Swaps in an antibody against a bacterial four helix bundle protein

The target, a four helix bundle protein from bacteria: MSNFRNLQIWQKSMTLTTNIYIATKNFPKEEIFTLTSQIRRSSISIPSNIAEGFGRDSNKEYLRFLNVSIASLFELQTQLEIGKNIEYLTELEFNKIYEDTRELERMLVSFIKKIKERD

The starting antibody Fv: VH: EVQLVQSGAEVKKPGSSVKVSCKASGGTFRYYAYSWVRQAPGQGLEWMGAINPTFGSANYAQKFQGRVTITADESTSTAYMELSSLRSEDTAVYYCARSAGLSSWLEYWGQGTLVTVSS VL: NFMLTQPHSVSESPGKTVTISCTRSSGDIEYSTVQWYQQRPGSAPTTVIYEGTFRPSGVPDRFSGSIDSSSNSASLTISGLKTEDEADYYCQSADYSDEIIIFGGGTKLTVL

Predicted starting complex, target first:
């Protein structure tokens, strides 16, 4: 079945997004339109760009969207560390999610390398 | 507390199939990936494949592609592994394991299921 | 895919220190995570090291993990050996290119 839903990078990024919504559920309400929304938007962007890139006609376009996914992942990592530093996340909560983002980063880098080697 | 409870030992004839179950508790079943790992007597650990129940897709080690089917039933929080066209060398203990977050770390293991293939 | 190579067996006396190596055949070990599992006869594996160097709760600090990029290897070091440490030890990593999990061949530790 040729479907972006079978990509592990997509599946794991979808799970990461879910975990981000759960982890930010109890952030202070004054953050609804600031840090909370920024974190959630960054997390959603990762699987969204994987899926969009999959639908493109060329590997060059595919790579462009995959690079947006990596960029959004770095943005998310930064925002999560801000959340830890201002104590919205405990050290344990932060470490768990942050390691998940590192795993996804390793997978995305490997996937991008594989796409570059096609053609 | 996370627990993975597997179905009981089985004795099978060559050419038949076996389906081993792994019931998970302690967390939301669909949030985790479940791997199947086997170990023949006196031998090492061998990864067979994994499933993420949310997406219903599985990936397999190449050695088992075409003979193994890994499925999940969210309503019962149970993962399954079915191995077809059994041979005597498929005699092994079959473990299910749950990944830590998104990582490749198999944090929780079932008790194992002995499958004996003999004529 | 890559292979993870471990010695078949190691042995050492109680109170001493042993190091078990895990060498990756291709690709850089430092850009992946390595887990170490202990398995006693008749039991499921249990984690002694995850992500190269971290111990799960309940694992004694005499178990330590390290990564050596120059030899492309991971190591499990067990200091102050006890007879209860006698077990099989497996390293494990992931092949991100093929999205699979790979185990080392395992090492039998004998405490004499």
């Amino acid at each position: 079945m040729s479907n972006f839903r079978n990509l592990q990078i997509w599946q794991k990024s979808m799970t990461l997004t879910t975990n981000i919504y759960i982890a930010t559920k109890n952030f202070p309400k004054e953050e609804i339109f600031t840090l909370t929304s920024q974190i959630r938007r960054s997390s959603i962007s990762i699987p969204s760009n994987i899926a969009e890139g999959f639908g493109r006609d060329s590997n060059k376009e595919y790579l462009r969207f995959l690079n947006v996914s990596i960029a959004s992942l770095f943005e998310l990592q930064t925002q999560l560390e801000i959340g830890k530093n201002i104590e919205y996340l405990t050290e344990l909560e932060f470490n768990k999610i942050y390691e998940d983002t590192r795993e996804l980063e390793r997978m995305l880098v490997s996937f991008i390398k594989k796409i570059k080697e096609r053609d | 507390e996370v627990q993975l409870v597997q179905s009981g030992a089985e004795v099978k004839k060559p050419g038949s199939s076996v389906k081993v179950s792994c019931k998970a508790s302690g967390g939301t079943f669909r949030y985790y990936a479940y791997s199947w790992v086997r170990q023949a007597p006196g031998q090492g650990l061998e990864w067979m494949g994994a499933i993420n129940p949310t997406f219903g897709s599985a990936n397999y080690a190449q050695k088992f592609q075409g003979r193994v089917t890994i499925t999940a039933d969210e309503s019962t929080s149970t993962a399954y592994m079915e191995l077809s066209s059994l041979r005597s060398e498929d005699t092994a203990v079959y473990y299910c394991a749950r990944s830590a977050g998104l990582s490749s770390w198999l944090e929780y293991w079932g008790q194992g299921t002995l499958v004996t293939v003999s004529s | 895919n890559f292979m993870l190579t471990q010695p078949h067996s190691v042995s050492e006396s109680p109170g001493k220190t042993v190091t078990i190596s895990c060498t990756r055949s291709s690709g850089d070990i430092e850009y992946s995570t390595v887990q170490w599992y202990q398995q006693r006869p008749g039991s499921a594996p249990t984690t002694v090291i995850y992500e190269g160097t971290f111990r799960p709760s309940g694992v004694p600090d005499r178990f330590s993990g390290s990564i050596d990029s120059s030899s492309n290897s991971a190591s499990l070091t067990i200091s102050g050996l006890k007879t209860e440490d006698e077990a099989d030890y497996y390293c494990q990593s992931a092949d991100y290119s093929d999205e699979i999990i790979i185990f080392g061949g395992g090492t039998k530790l004998t405490v004499l």

The site is mostly helical and spans two stretches of the target, N6 to I22 and E99 to R118. Initially, heavy chain (HC) F55 and S57 meet the target around Q11, HC L102 reaches both stretches, and light chain (LC) Y96 and S97 lie along the second. Numbering is sequential along each chain, not by an antibody scheme.

All structures and outcomes here are computed, and none is measured in a laboratory. Each candidate is made from and compared with the template, the best design so far.

Candidate 1. What happens with HC S57D and LC S32G? Prediction: Binding is predicted to be far weaker. HC S57 in CDR-H2 hydrogen-bonds to target Q11, while LC S32 in CDR-L1 only grazes target R106. The candidate has no reliable modelled pose, and neither swap can be blamed alone.

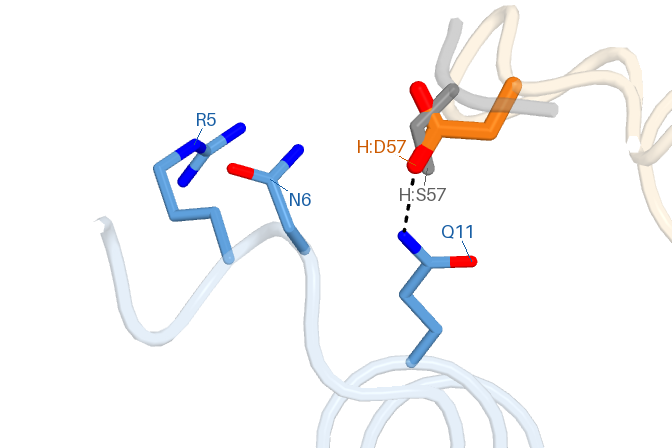
HC S57D beside target R5, N6 and Q11, with the old side chain gray, the new one orange and target residues blue. The close-ups each come from a single predicted structure, whose polar contacts are dashed; the text counts only contacts that most of the models share.

Candidate 2. How do HC Y31N and LC E99K fare? Prediction: The pair is predicted to diminish binding greatly. In the template, HC Y31 brushes target T15 and LC E99 rests against target Q8. Reversing a charge near the interface may be costly, but without a dependable new pose the cause stays open.

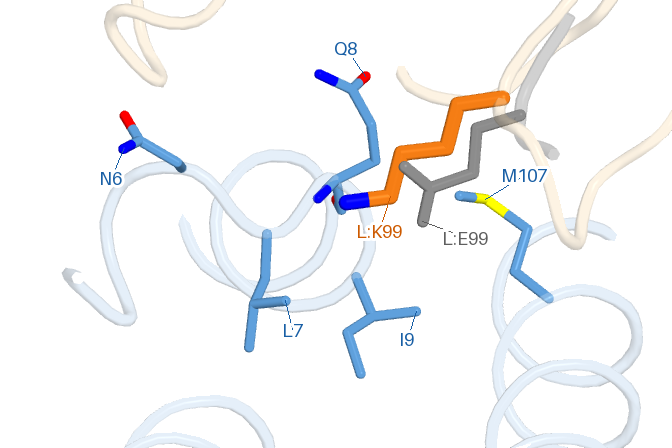
LC E99K, overlaid on the template pose, near target L7, Q8 and M107.

Candidate 3. What follows from HC S57T with LC Y96E? Prediction: Predicted binding is much weaker, with no trustworthy pose. LC Y96 in CDR-L3 hydrogen-bonds to target E103 and lies against target E103, R106 and M107. Glutamate would replace that broad ring with a negative charge beside an acid, a plausible penalty, although the swap is not isolated.

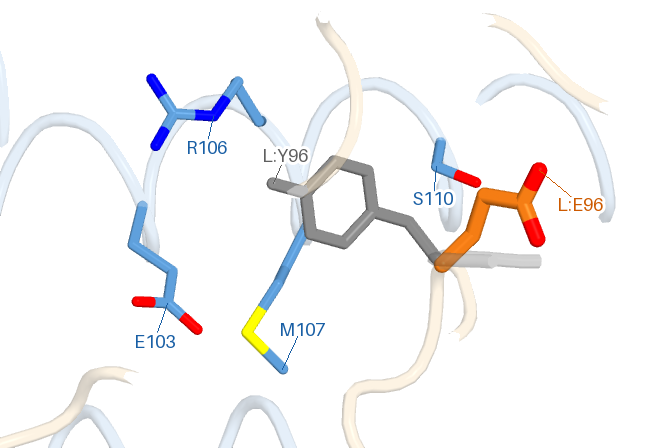
LC Y96E with target E103, R106, M107 and S110.

Candidate 4. What does LC T33D do alone? Prediction: It is predicted to diminish binding sharply. LC T33 in CDR-L1 lightly contacts target E103 and R106, and the candidate cannot be placed reliably. Repulsion from the target glutamate may outweigh any attraction to the arginine.

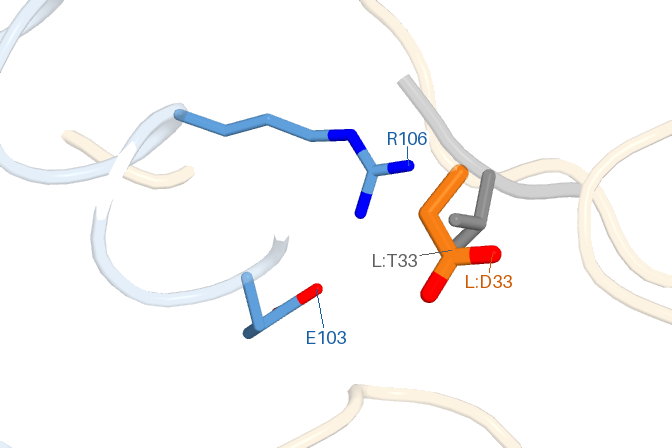
LC T33D near target E103 and R106.

Candidate 5. What is the effect of LC F54K? Prediction: Predicted binding is far stronger, and this candidate becomes the template. Neither residue at this CDR-L2 position keeps a steady hold on the target, so contacts do not explain the gain. One possibility is that lysine offsets the repulsion between LC E51 and target E99.

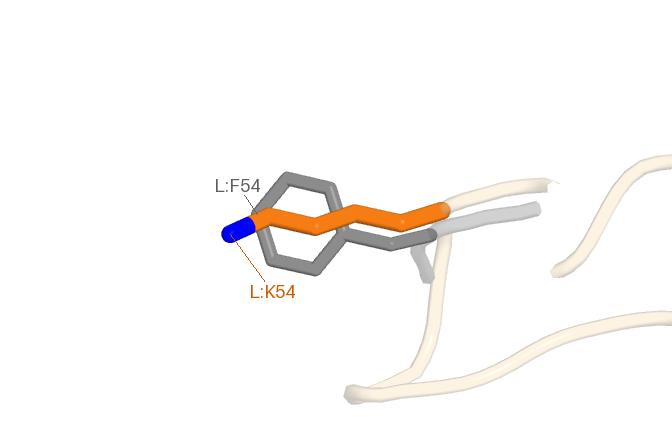
LC F54K, with no target residue close enough to draw.

Candidate 6. How does the template respond to LC Y96R and LC E99R? Prediction: Predicted binding falls steeply. The swaps remove the ring lying on target E103, R106 and M107 and the glutamate touching target Q8. No credible pose emerges; two long, positive side chains may fit this part of CDR-L3 poorly.

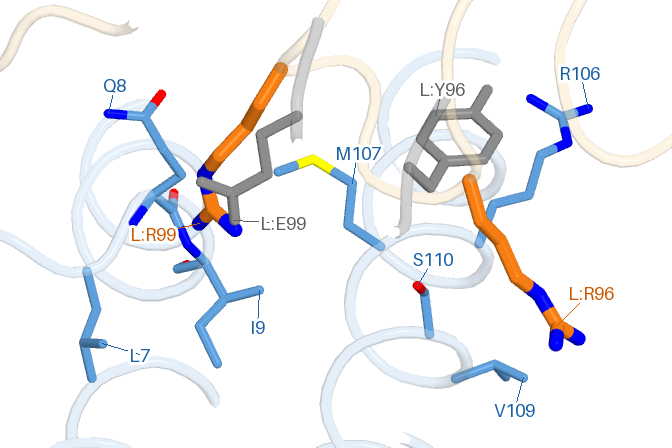
LC Y96R and LC E99R, overlaid on the template pose, near target Q8, R106, M107 and S110.

Candidate 7. What comes of HC S57T with LC Y31D? Prediction: Predicted binding is about the same, so the template stays. Threonine retains a hydroxyl and the hydrogen bond to target Q11. LC Y31 in CDR-L1 only skims target R106, V109 and S110, whereas aspartate forms a salt bridge with target K113. Other contacts shift too, including a lost backbone hydrogen bond from LC S97 to target S110, so gains and losses may cancel.

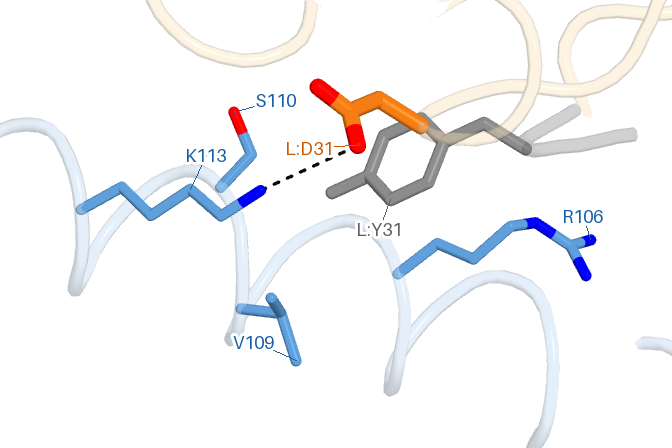
LC Y31D with target R106, V109, S110 and K113.

Candidate 8. What happens with HC S57Q and LC S97W? Prediction: The pair is predicted to boost binding, and both swaps enter the template. HC Q57 trades the hydrogen bond to target Q11 for packing against target N6. LC W97 gives up serine's backbone hydrogen bonds to target S110 and K114 but settles against target F111, K114 and I115. Covering this largely nonpolar patch could explain the gain, though LC Y31 also picks up a hydrogen bond to target K113.

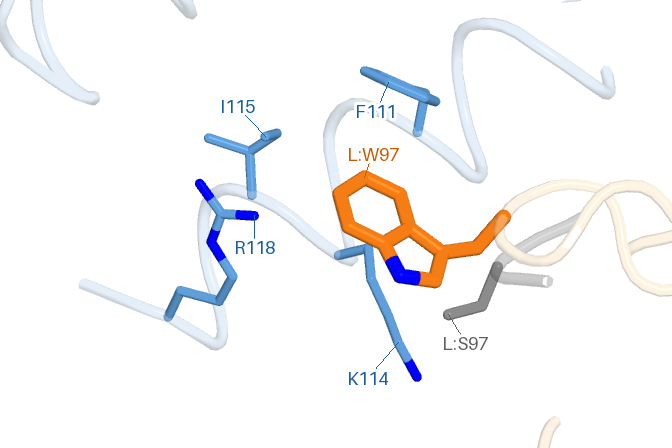
LC S97W near target F111, K114, I115 and R118, with the earlier binder overlaid on the candidate's pose.

Candidate 9. What does LC W97S do by itself? Prediction: Predicted binding is weaker. Serine recovers the backbone hydrogen bonds but loses the packing against target F111, K114 and I115, and several contacts elsewhere lapse. This single swap isolates the tryptophan's value, suggesting that its large ring is worth more than those bonds.

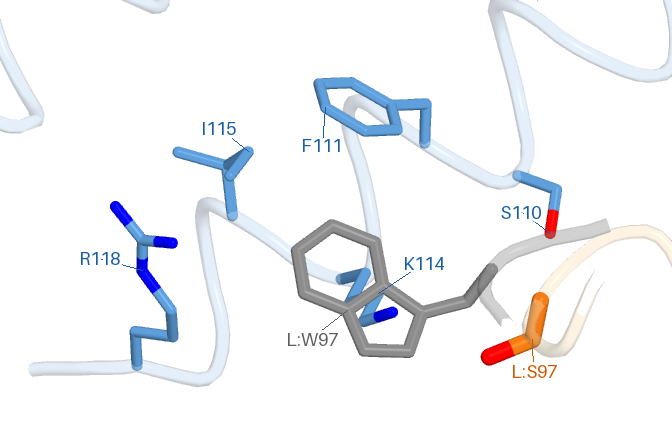
LC W97S with target S110, F111, K114, I115 and R118.

Candidate 10. How do HC F55Y and LC E99N fare? Prediction: Together they are predicted to diminish binding. HC F55 in CDR-H2 nestles against target W10, Q11 and M14, and tyrosine loses the methionine contact. LC N99 still touches and hydrogen-bonds to target Q8, but glutamate's bond to that residue's backbone is gone. Either change could be responsible.

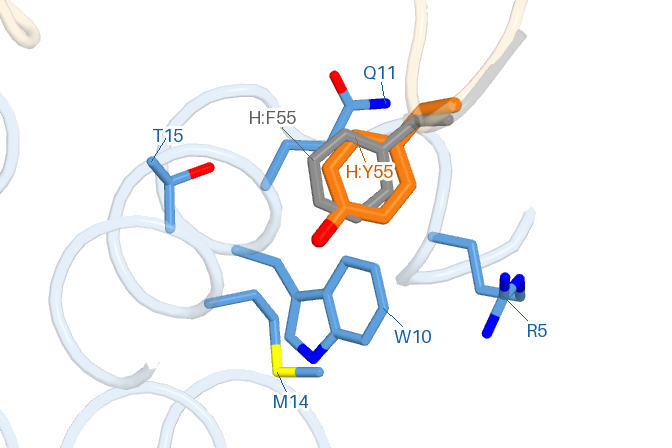
HC F55Y beside target W10, Q11 and M14.

Candidate 11. What follows from HC Q57D with LC W97E? Prediction: Much weaker binding is predicted. HC D57 makes only glancing contact with target N6 and Q11, where glutamine packed against the former. LC E97 forms a backbone hydrogen bond to target K114 but loses the tryptophan's packing and sits near target E117. Lost nonpolar contact and charge repulsion probably both contribute.

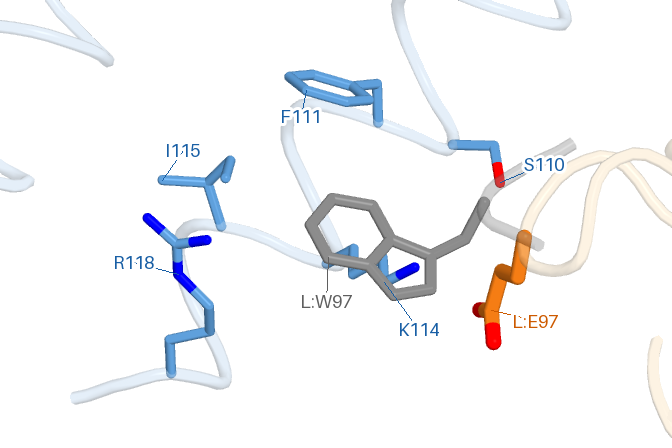
LC W97E near target F111, K114, I115 and R118.

Candidate 12. What is the effect of HC Q57T? Prediction: Predicted binding is essentially unchanged, and the template keeps glutamine. Packing against target N6 gives way to a hydrogen bond with target Q11, apparently an even exchange.

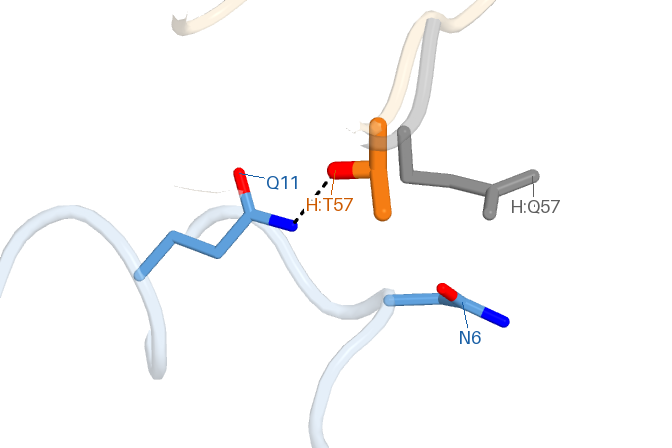
HC Q57T with target N6 and Q11.

Candidate 13. What comes of LC Y96M with LC E99D? Prediction: Predicted binding holds roughly level, and neither swap is kept. Methionine loses the hydrogen bond to target E103 but still lies against target E103, R106 and M107, hinting that packing matters most here. LC D99 loses the bond to the target Q8 backbone and gains a salt bridge with target K12, perhaps offset by its closeness to acidic target E103.

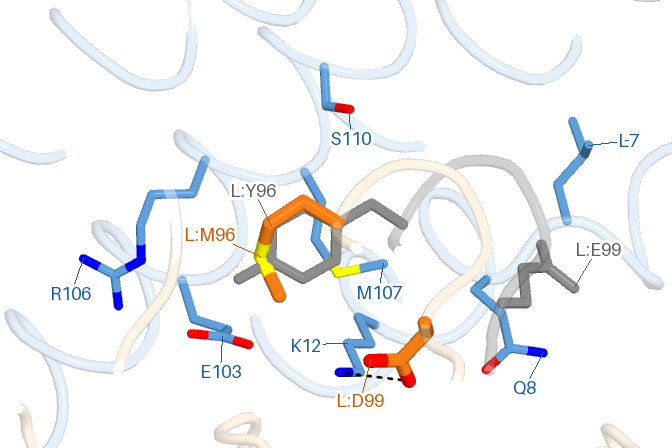
LC Y96M and LC E99D with target Q8, K12, E103, R106 and M107.

Candidate 14. How does the template respond to HC F55T? Prediction: The swap is predicted to diminish binding severely, leaving no dependable pose. Threonine is probably too small and polar to replace the phenyl ring against target W10, Q11 and M14.

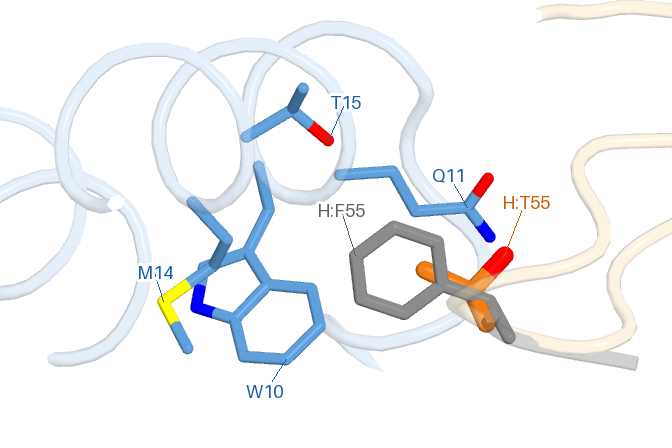
HC F55T, overlaid on the template pose, near target W10, Q11, M14 and T15.

Candidate 15. What happens with HC Q57T and LC Y31D? Prediction: Predicted binding is stronger, and both swaps join the template. HC T57 exchanges contact with target N6 for a hydrogen bond to target Q11. LC D31 replaces tyrosine's hydrogen bond and packing at target K113 with a salt bridge, and LC D28 now pairs with the same lysine. Since HC Q57T alone was neutral, the aspartate is the likely contributor. Its benefit seems to depend on context, because candidate 7 carried both residues without a gain.

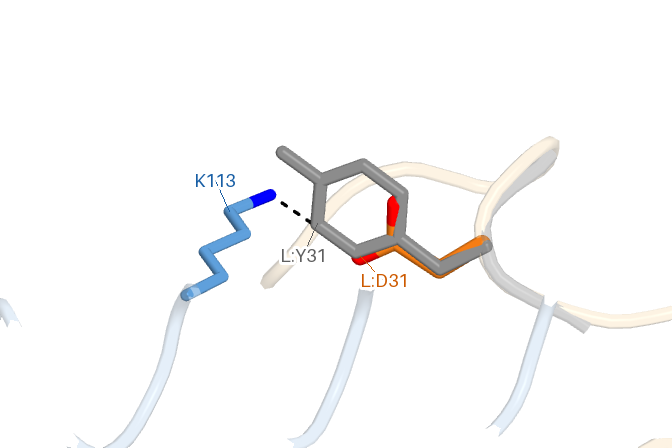
LC Y31D beside target K113.

Candidate 16. How do HC G101N and HC L102I fare? Prediction: Predicted binding is far weaker, and no reliable pose results. In CDR-H3, HC G101 just reaches target D100. HC L102 makes backbone hydrogen bonds to target K12 and D100 and fits against both, along with target T15 and L16. Losing glycine's flexibility or moving the side-chain branch nearer the backbone could distort this loop.

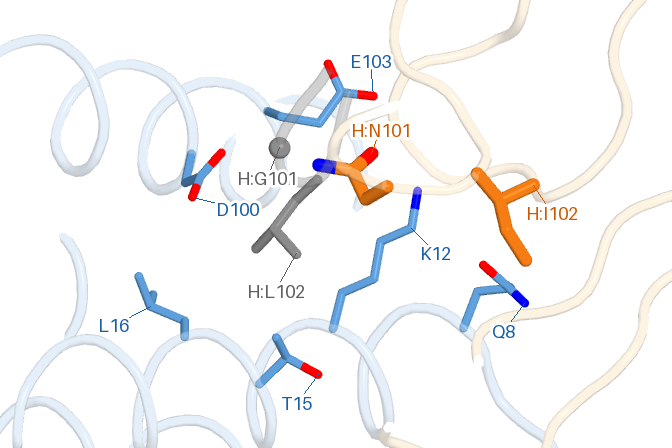
HC G101N and HC L102I, overlaid on the template pose, near target K12, T15, L16 and D100.

The best design overall is candidate 15: VH: EVQLVQSGAEVKKPGSSVKVSCKASGGTFRYYAYSWVRQAPGQGLEWMGAINPTFGTANYAQKFQGRVTITADESTSTAYMELSSLRSEDTAVYYCARSAGLSSWLEYWGQGTLVTVSS VL: NFMLTQPHSVSESPGKTVTISCTRSSGDIEDSTVQWYQQRPGSAPTTVIYEGTKRPSGVPDRFSGSIDSSSNSASLTISGLKTEDEADYYCQSADYWDEIIIFGGGTKLTVL

It differs from the start by HC S57T, LC Y31D, LC F54K and LC S97W. Its predicted binding is far stronger, and its interface is modelled with confidence. Here LC K54 forms a salt bridge with target E99, which supports a charge-based reading of candidate 5.

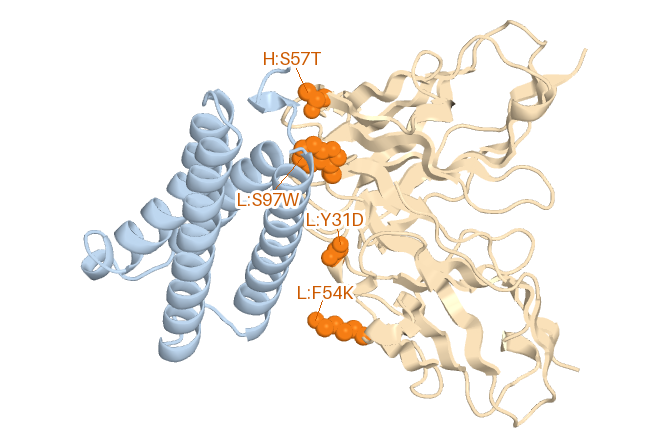
The final complex, with the target pale blue, the binder pale orange and side chains that differ from the start as orange spheres.

Against this target, the predictions favor large nonpolar side chains at the main contacts: HC F55 against target W10 and M14, HC L102 against target T15 and L16, and LC W97 against target F111 and I115. LC position 96 suits tyrosine along target E103, R106 and M107, with methionine tolerated alongside LC D99. HC position 57 accepts neutral polar residues. Around these contacts, complementary charges are favored, with LC K54 facing target E99 and LC D28 and D31 facing target K113.

The predictions argue against shrinking HC F55 or LC W97 and against aspartate at LC position 33. Less certainly, because the swaps came in pairs, they also disfavor altering HC G101 and L102, aspartate at HC position 57, a charge at LC position 96 and a positive charge at LC position 99.